Swapping side chains in a minibinder against a Vagococcus PTS EIIB protein

The target was a PTS EIIB type-3 domain-containing protein from Vagococcus.

Target sequence: MKKAILIYGPTPILFGIGNNKKLVKAVQTKINEEGLHWEFDFDSTESDPEAILKQGNALIVVLPTLELTFDKSLLPQDQLLQLSSLEYHQNDISRIIAFMKKN

Starting minibinder sequence: SSSNASAIIKIAELMIKFLEKAGDLKHAKTIAGYLNEFKKRVKKYGSKGLEKDPPVINIIMAADDFIERLEDVDPKEAKKLDKLLDKVLKKISQ

Predicted complex (target, then binder):
Amino acid sequence: MKKAILIYGPTPILFGIGNNKKLVKAVQTKINEEGLHWEFDFDSTESDPEAILKQGNALIVVLPTLELTFDKSLLPQDQLLQLSSLEYHQNDISRIIAFMKKN
Amino acid sequence: SSSNASAIIKIAELMIKFLEKAGDLKHAKTIAGYLNEFKKRVKKYGSKGLEKDPPVINIIMAADDFIERLEDVDPKEAKKLDKLLDKVLKKISQ
Repeated sequence: MKKAILIYGPTPILFGIGNNKKLVKAVQTKINEEGLHWEFDFDSTESDPEAILKQGNALIVVLPTLELTFDKSLLPQDQLLQLSSLEYHQNDISRIIAFMKKN
Repeated sequence: SSSNASAIIKIAELMIKFLEKAGDLKHAKTIAGYLNEFKKRVKKYGSKGLEKDPPVINIIMAADDFIERLEDVDPKEAKKLDKLLDKVLKKISQ
């Protein structure tokens, strides 16, 4: 069972967390539908790269708002997936699922 | 490129106006801050690379959350704003 996380904070989400939850749920649903041996959850480390590394995460998905502020330098670059604003808006999880199928 | 900046400004202004009318002055002020920062950055650096410009990303993410909330109150307006946002994102992400 491999673990993937969504790095979402600190984020300027002002009106609730509906779209982040939609993204996580869409990925979890697709994992279950296709029988993928992955888990996908919200980050529990408060976006701490050292803690994220210690958790043994196999995929680290980063929200668009954090593209320039989340420190990726300590993390394996081949395990990072930076979402674009367009992917987020469209709830386009295809790159996340493709990664899970390939790895 | 000037039309893309105008669309982003329009999105932010629509949210600010709605929030002020609803009495949500704190969130309206926050979005106004993103808009002001965006306008300053466009004046200084031009309208290139908007998809990676931090105030633009903040406006877009706030708009997605705003549309989610608006669907319960005014689904027709939510759909119009969603289409506008989708169109501008496709243009700036080319």

All structures here were predicted, and every verdict on binding was computed from them rather than measured.

The first round applied N58D/K90P to the starting binder, and the predicted loss was large. Binder N58 had rested against target P12, and binder K90 against target L86, but the variant could not be placed reliably on the target. Proline may have disrupted helix 4, and aspartate may have put a charge in a poorly hydrated spot, though the two effects could not be separated. The starting sequence remained the working design.

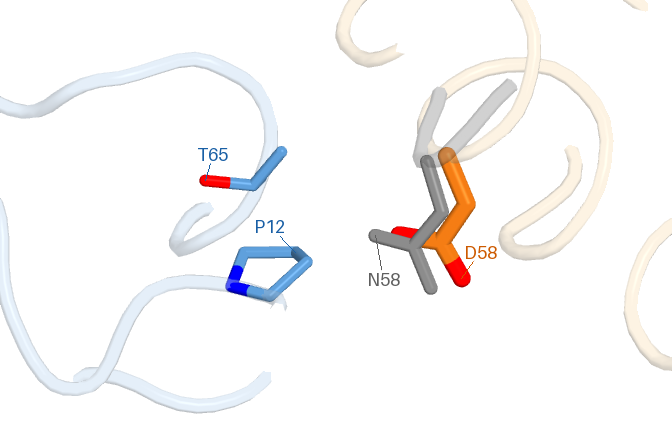
Binder swap N58D near target P12 and T65, with the old side chain in gray, the new one in orange and target residues in blue. The close-ups each come from a single predicted structure, whose polar contacts are dashed; the discussion ignores those that don't recur across predictions.

Round two tried D64N/F66I/E68D, and the modelled interface improved. Binder N64 kept the aspartate's packing against target Y88 and H89 and its hydrogen bond to H89, while giving up a backbone hydrogen bond to target N19. Binder I66 lacked the phenylalanine's contact with target F15. Binder E68 had only grazed target N19 and K22, whereas D68 formed a hydrogen bond with the first and a salt bridge with the second. The shorter acid plausibly held its charge in a better place, although no swap was tested alone. All three were carried forward.

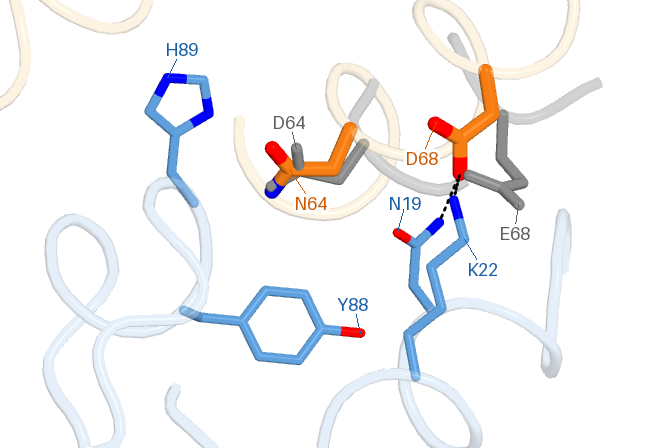
Binder swaps D64N/E68D with target N19, K22, Y88 and H89.

In round three, I31L/K90E had a strongly negative predicted effect. Binder position 31 made no steady target contact before or after. Binder K90 had packed against target L86, but E90 only brushed target L86 and Q90, and binder D86 stopped packing on target H89. Lysine offers a longer hydrocarbon stem than glutamate, which may make it a better neighbor for leucine. Neither swap was kept.

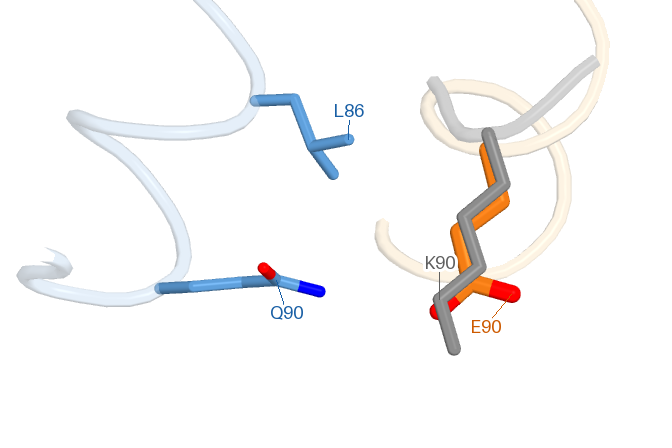
Binder swap K90E beside target L86 and Q90.

The swaps of round four, N64H/L89I/S93W, were expected to hurt badly. In the working design, binder N64 hydrogen-bonded to target H89, binder L89 lay against target S85, L86 and H89, and binder S93 just reached target L86. The variant had no dependable binding position. A ring at 64 and a side chain branched near the backbone at 89 could both have disturbed the fit around the target histidine, and the set was dropped.

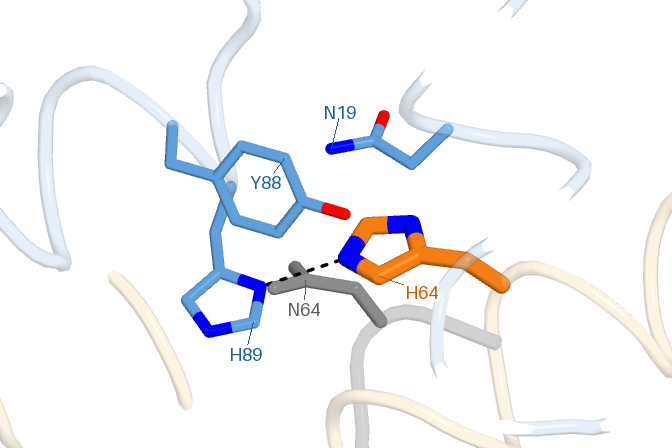
Binder swap N64H with target N19, Y88 and H89.

Round five introduced I57T/N64M/L89M, and the modelled interface deteriorated sharply. No trustworthy complex emerged, leaving only the old contacts to reason from. Threonine would offer less nonpolar surface where binder I57 had met target P64 and T65, and methionine at binder position 64 would be a poor substitute in the hydrogen bond to target H89. The working design stayed as it was.

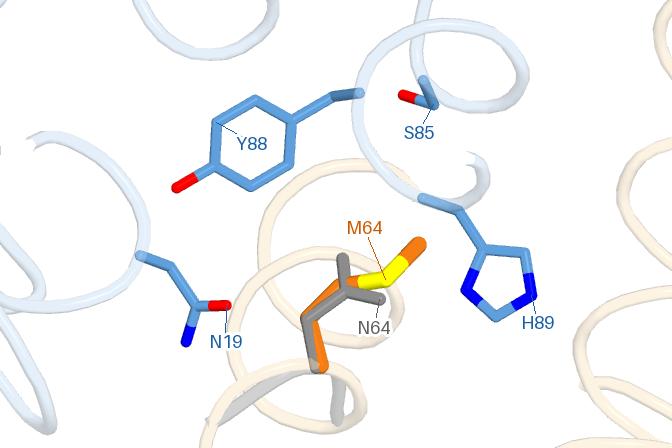
Binder swap N64M, overlaid on the working design's pose, with target N19, S85, Y88 and H89.

With M61I/N64Q, round six produced a predicted loss. Binder M61 had spanned target P64, T65 and Y88, while the shorter I61 reached only the latter two. Binder Q64 preserved the asparagine's contacts and added packing and a backbone hydrogen bond to target N19. Extra contacts therefore did not guarantee a better design. Methionine's reach may have mattered more, or the longer glutamine may have carried its own cost. The pair was set aside.

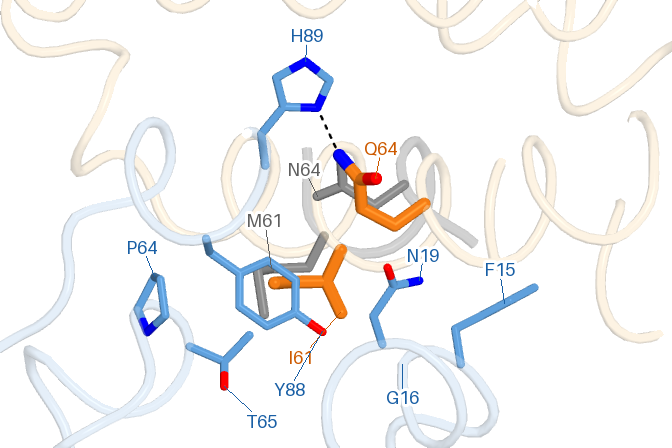
Binder swaps M61I/N64Q among target N19, P64, T65, Y88 and H89.

Round seven combined M61I/D65E/D68L, for a large predicted loss. Binder I61 again missed target P64. Binder E65 still lay against target F15, but its hydrogen bond now went to the backbone of target N19. Binder L68 touched target G18 and N19, replacing the aspartate's hydrogen bond to N19 and salt bridge with target K22. Since this variant fared worse than the previous one containing M61I, the altered polar contacts were a reasonable suspect. Nothing was retained.

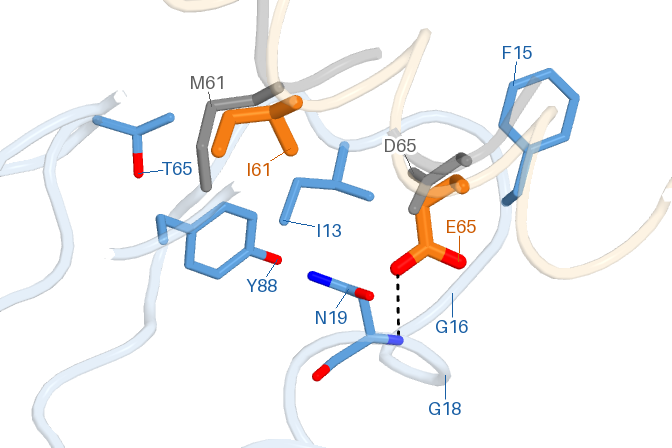
Binder swaps M61I/D65E with target F15, N19, T65 and Y88.

In round eight, D82E/L85I/L89V altered helix 4, and the predicted effect was strongly negative. Binder L85 and L89 had both packed against target H89, with binder D82 at the fringe of that contact. Afterward, the binder's placement was uncertain. Although the swaps preserved chemical class, isoleucine and valine branch closer to the backbone than leucine and favor helices less, so either packing or helix stability may have suffered. The swaps were discarded.

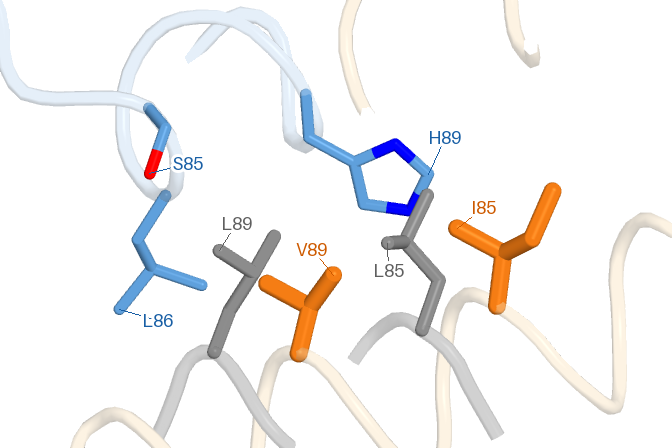
Binder swaps L85I/L89V facing target S85, L86 and H89.

A62V/D65G/L89P, tested in round nine, was expected to hurt severely. Binder A62 had lightly touched target I13 and F15, and binder D65 had engaged target F15 and N19. No convincing arrangement was found for the variant. Glycine removed the side chain at 65 and proline displaced the leucine facing target H89, and both residues tend to destabilize helices. The working design was unchanged.

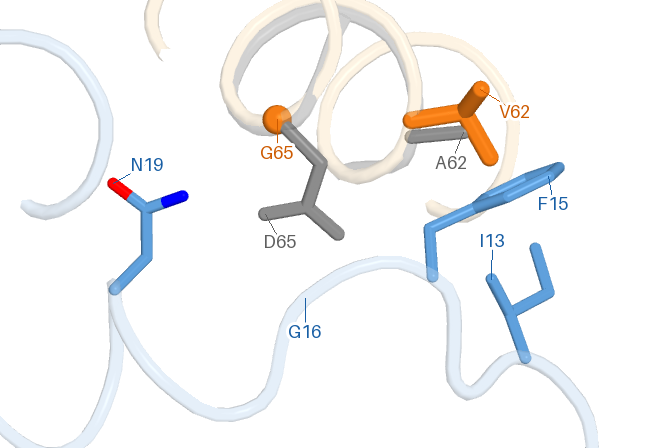
Binder swaps A62V/D65G, overlaid on the working design's pose, with target I13, F15, G16 and N19.

Round ten brought L14I/T30I/P55D and a predicted gain. Binder T30 in helix 2 had no steady partner, whereas I30 made glancing contact with target I13, a suitable nonpolar neighbor. Binder positions 14 and 55 had no lasting contact with the target in either form. So small a change in contacts explained little, and effects within the binder may have contributed. All three swaps entered the working design.

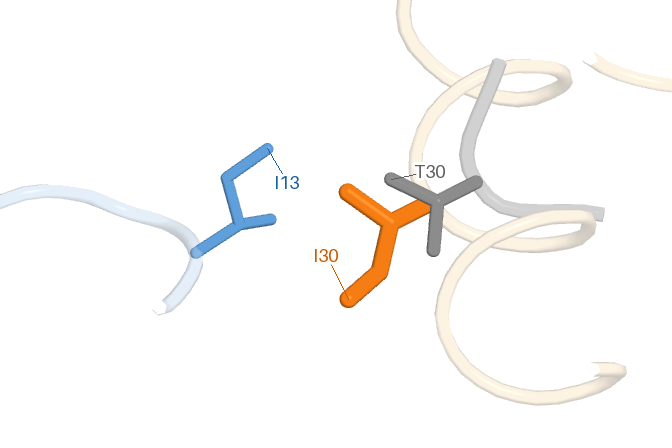
Binder swap T30I beside target I13.

Under H27W/N64T/D82T in round eleven, the modelled interface deteriorated greatly. Binder H27 had leaned on target F15, while binder N64 and, marginally, D82 had met target H89. The variant could not be positioned with confidence. Tryptophan may have been too bulky beside the target loop, or threonine too short to reproduce the asparagine's hydrogen bond. These swaps went no further.

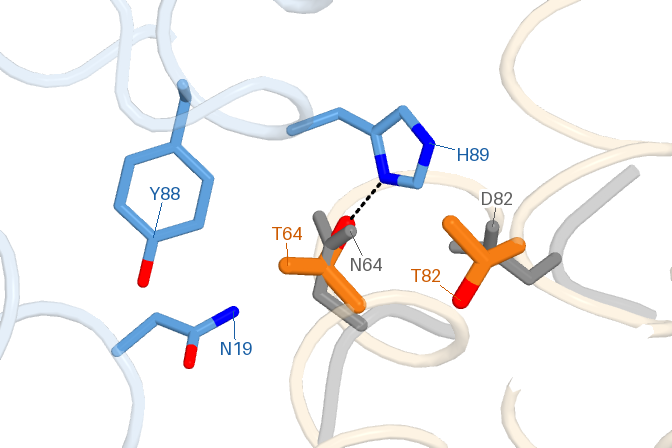
Binder swaps N64T/D82T with target N19, Y88 and H89.

Round twelve paired I57V/L89R, and a large predicted loss followed. Valine trimmed the binder side chain that had covered target P64 and T65, and arginine put a long, charged group where leucine had fitted against target S85, L86 and H89. Either could have spoiled the packing, but there was no reliable complex to inspect. Both were left behind.

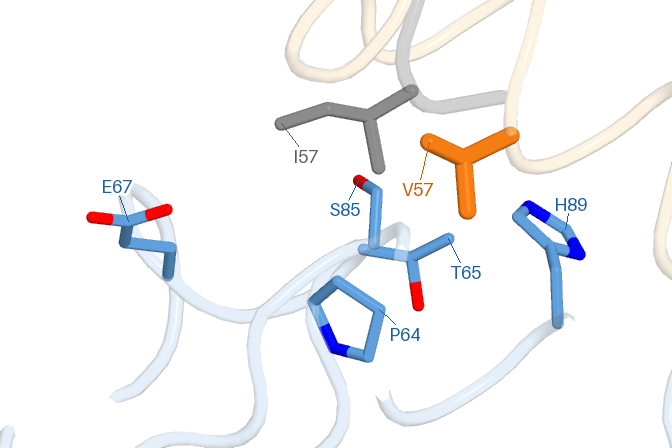
Binder swap I57V with target P64, T65, E67, S85 and H89.

In round thirteen, G49N/I60V had a strongly positive predicted effect. Binder position 49, in a loop, made no steady target contact as either residue. Binder I60 had packed against target S85, and the smaller V60 merely skimmed it. The contacts did not account for the gain. Less bulk at 60 might have let neighboring residues settle, or asparagine might have steadied the loop. Both swaps joined the working design.

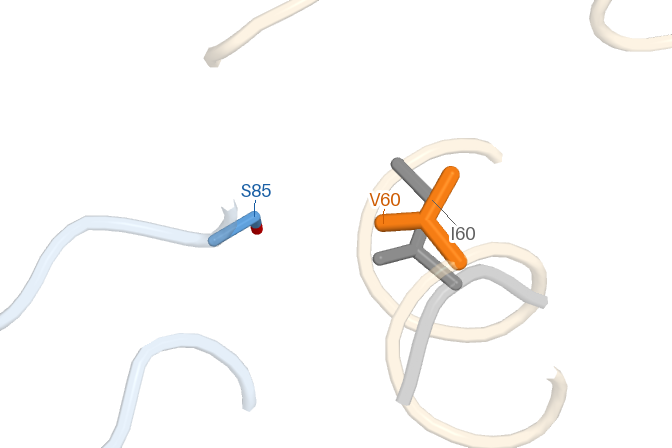
Binder swap I60V beside target S85.

Round fourteen tested N64Y/I66L, which was expected to hurt considerably. Binder N64 had still been in contact with target Y88 and H89, and binder I66 by now lay against target F15. The variant found no well-defined place on the target. A large aromatic ring may not have fitted the space used by a small amide, though the leucine could have contributed too. Neither was adopted.

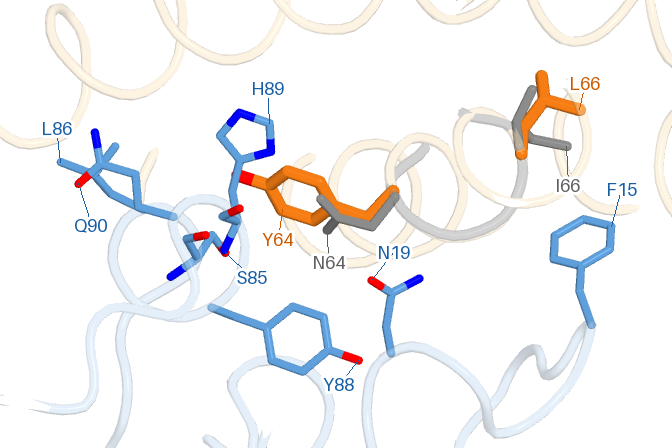
Binder swaps N64Y/I66L, overlaid on the working design's pose, with target F15, N19, Y88 and H89.

With N64D/I66F/R69K in round fifteen, the modelled interface deteriorated steeply. Binder D64 regained its backbone hydrogen bond to target N19, and binder F66 and K69 both packed on target F15, which R69 had only grazed. Elsewhere, binder H27 and A62 lost their packing on F15, binder H27 and I31 met target L14, and the hydrogen bond from binder D86 moved from target Q90 to H89. Two of the swaps restored starting residues, hinting that round two owed something to position 64 or 66, but R69K clouded that inference. The working design stood.

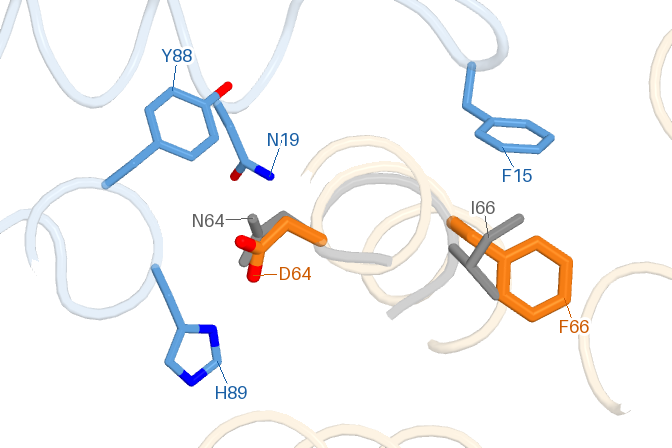
Binder swaps N64D/I66F with target F15, N19, Y88 and H89.

Round sixteen made the swaps I30A/D82I/K90A, at a large predicted loss. The alanines gave up the contacts of binder I30 with target I13 and binder K90 with target L86. Binder I82 packed against target S85 and L86, where the aspartate had only brushed target H89, and the whole binder shifted. Its I57 and V60 now met target L68 and its N64 met target P64, but its K52 lost the salt bridge with target E67 and its P54 left target L68. The new nonpolar patch, the lost side chains or both may have moved it into a poorer position. The variant was rejected.

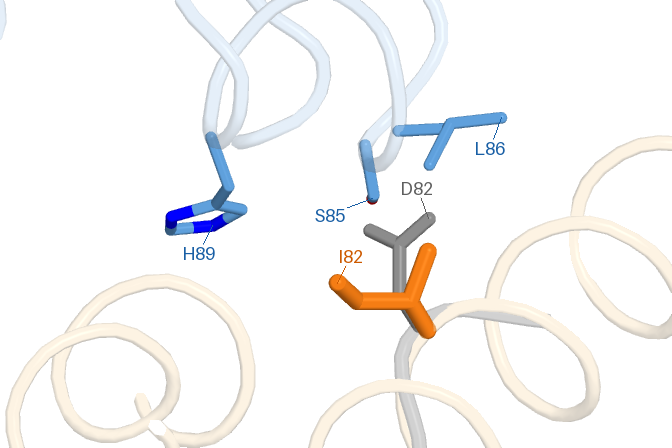
Binder swap D82I, with the earlier binder overlaid on the new pose, near target S85, L86 and H89.

The best design overall was the one from round thirteen, which carried L14I/T30I/G49N/P55D/I60V/D64N/F66I/E68D. It showed a large predicted gain over the start, and its interface was modelled with confidence.

Final sequence: SSSNASAIIKIAEIMIKFLEKAGDLKHAKIIAGYLNEFKKRVKKYGSKNLEKDPDVINIVMAANDIIDRLEDVDPKEAKKLDKLLDKVLKKISQ

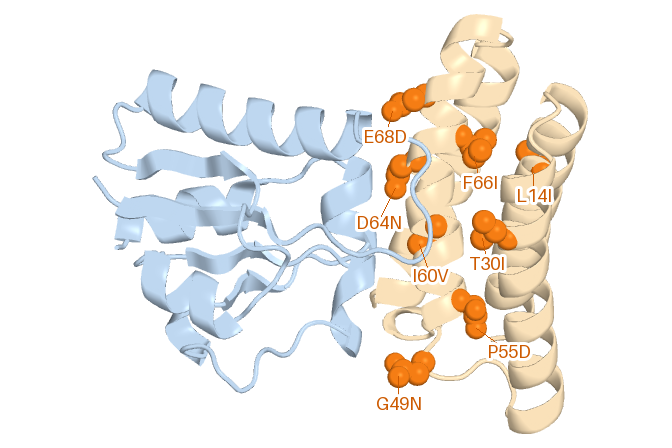
The whole final complex, with the target in pale blue, the binder in pale orange and side chains that differ from the start as orange spheres.

Taken together, the predictions favored a close fit around target H89, supplied by a small amide at binder position 64, leucines at 85 and 89, and an aspartate at 86 that also hydrogen-bonded to target Q90. Binder K90 covered the neighboring target L86. Every variant that replaced binder N64, L89 or K90 fared worse, although each also carried other swaps.

At target I13 and F15, the favored surface was largely nonpolar, built from binder L19, H27, I30, I31, Y34, A62 and I66. Binder I57 and the long, flexible M61 covered target P64 and T65, with binder P54 against target L68. Short acids at binder positions 65 and 68 hydrogen-bonded to target N19, and binder K52 paired with target E67. Binder N49 and V60 were favored as a pair, despite making little contact.

The predictions argued against combinations that put proline or glycine into the contacting helices, added bulk at binder position 64, shortened binder residues 57 or 61, or removed the acid at 68. Even chemically mild replacements were disfavored in the sets tested on helix 4, where the best modelled fit kept both leucines against the target histidine.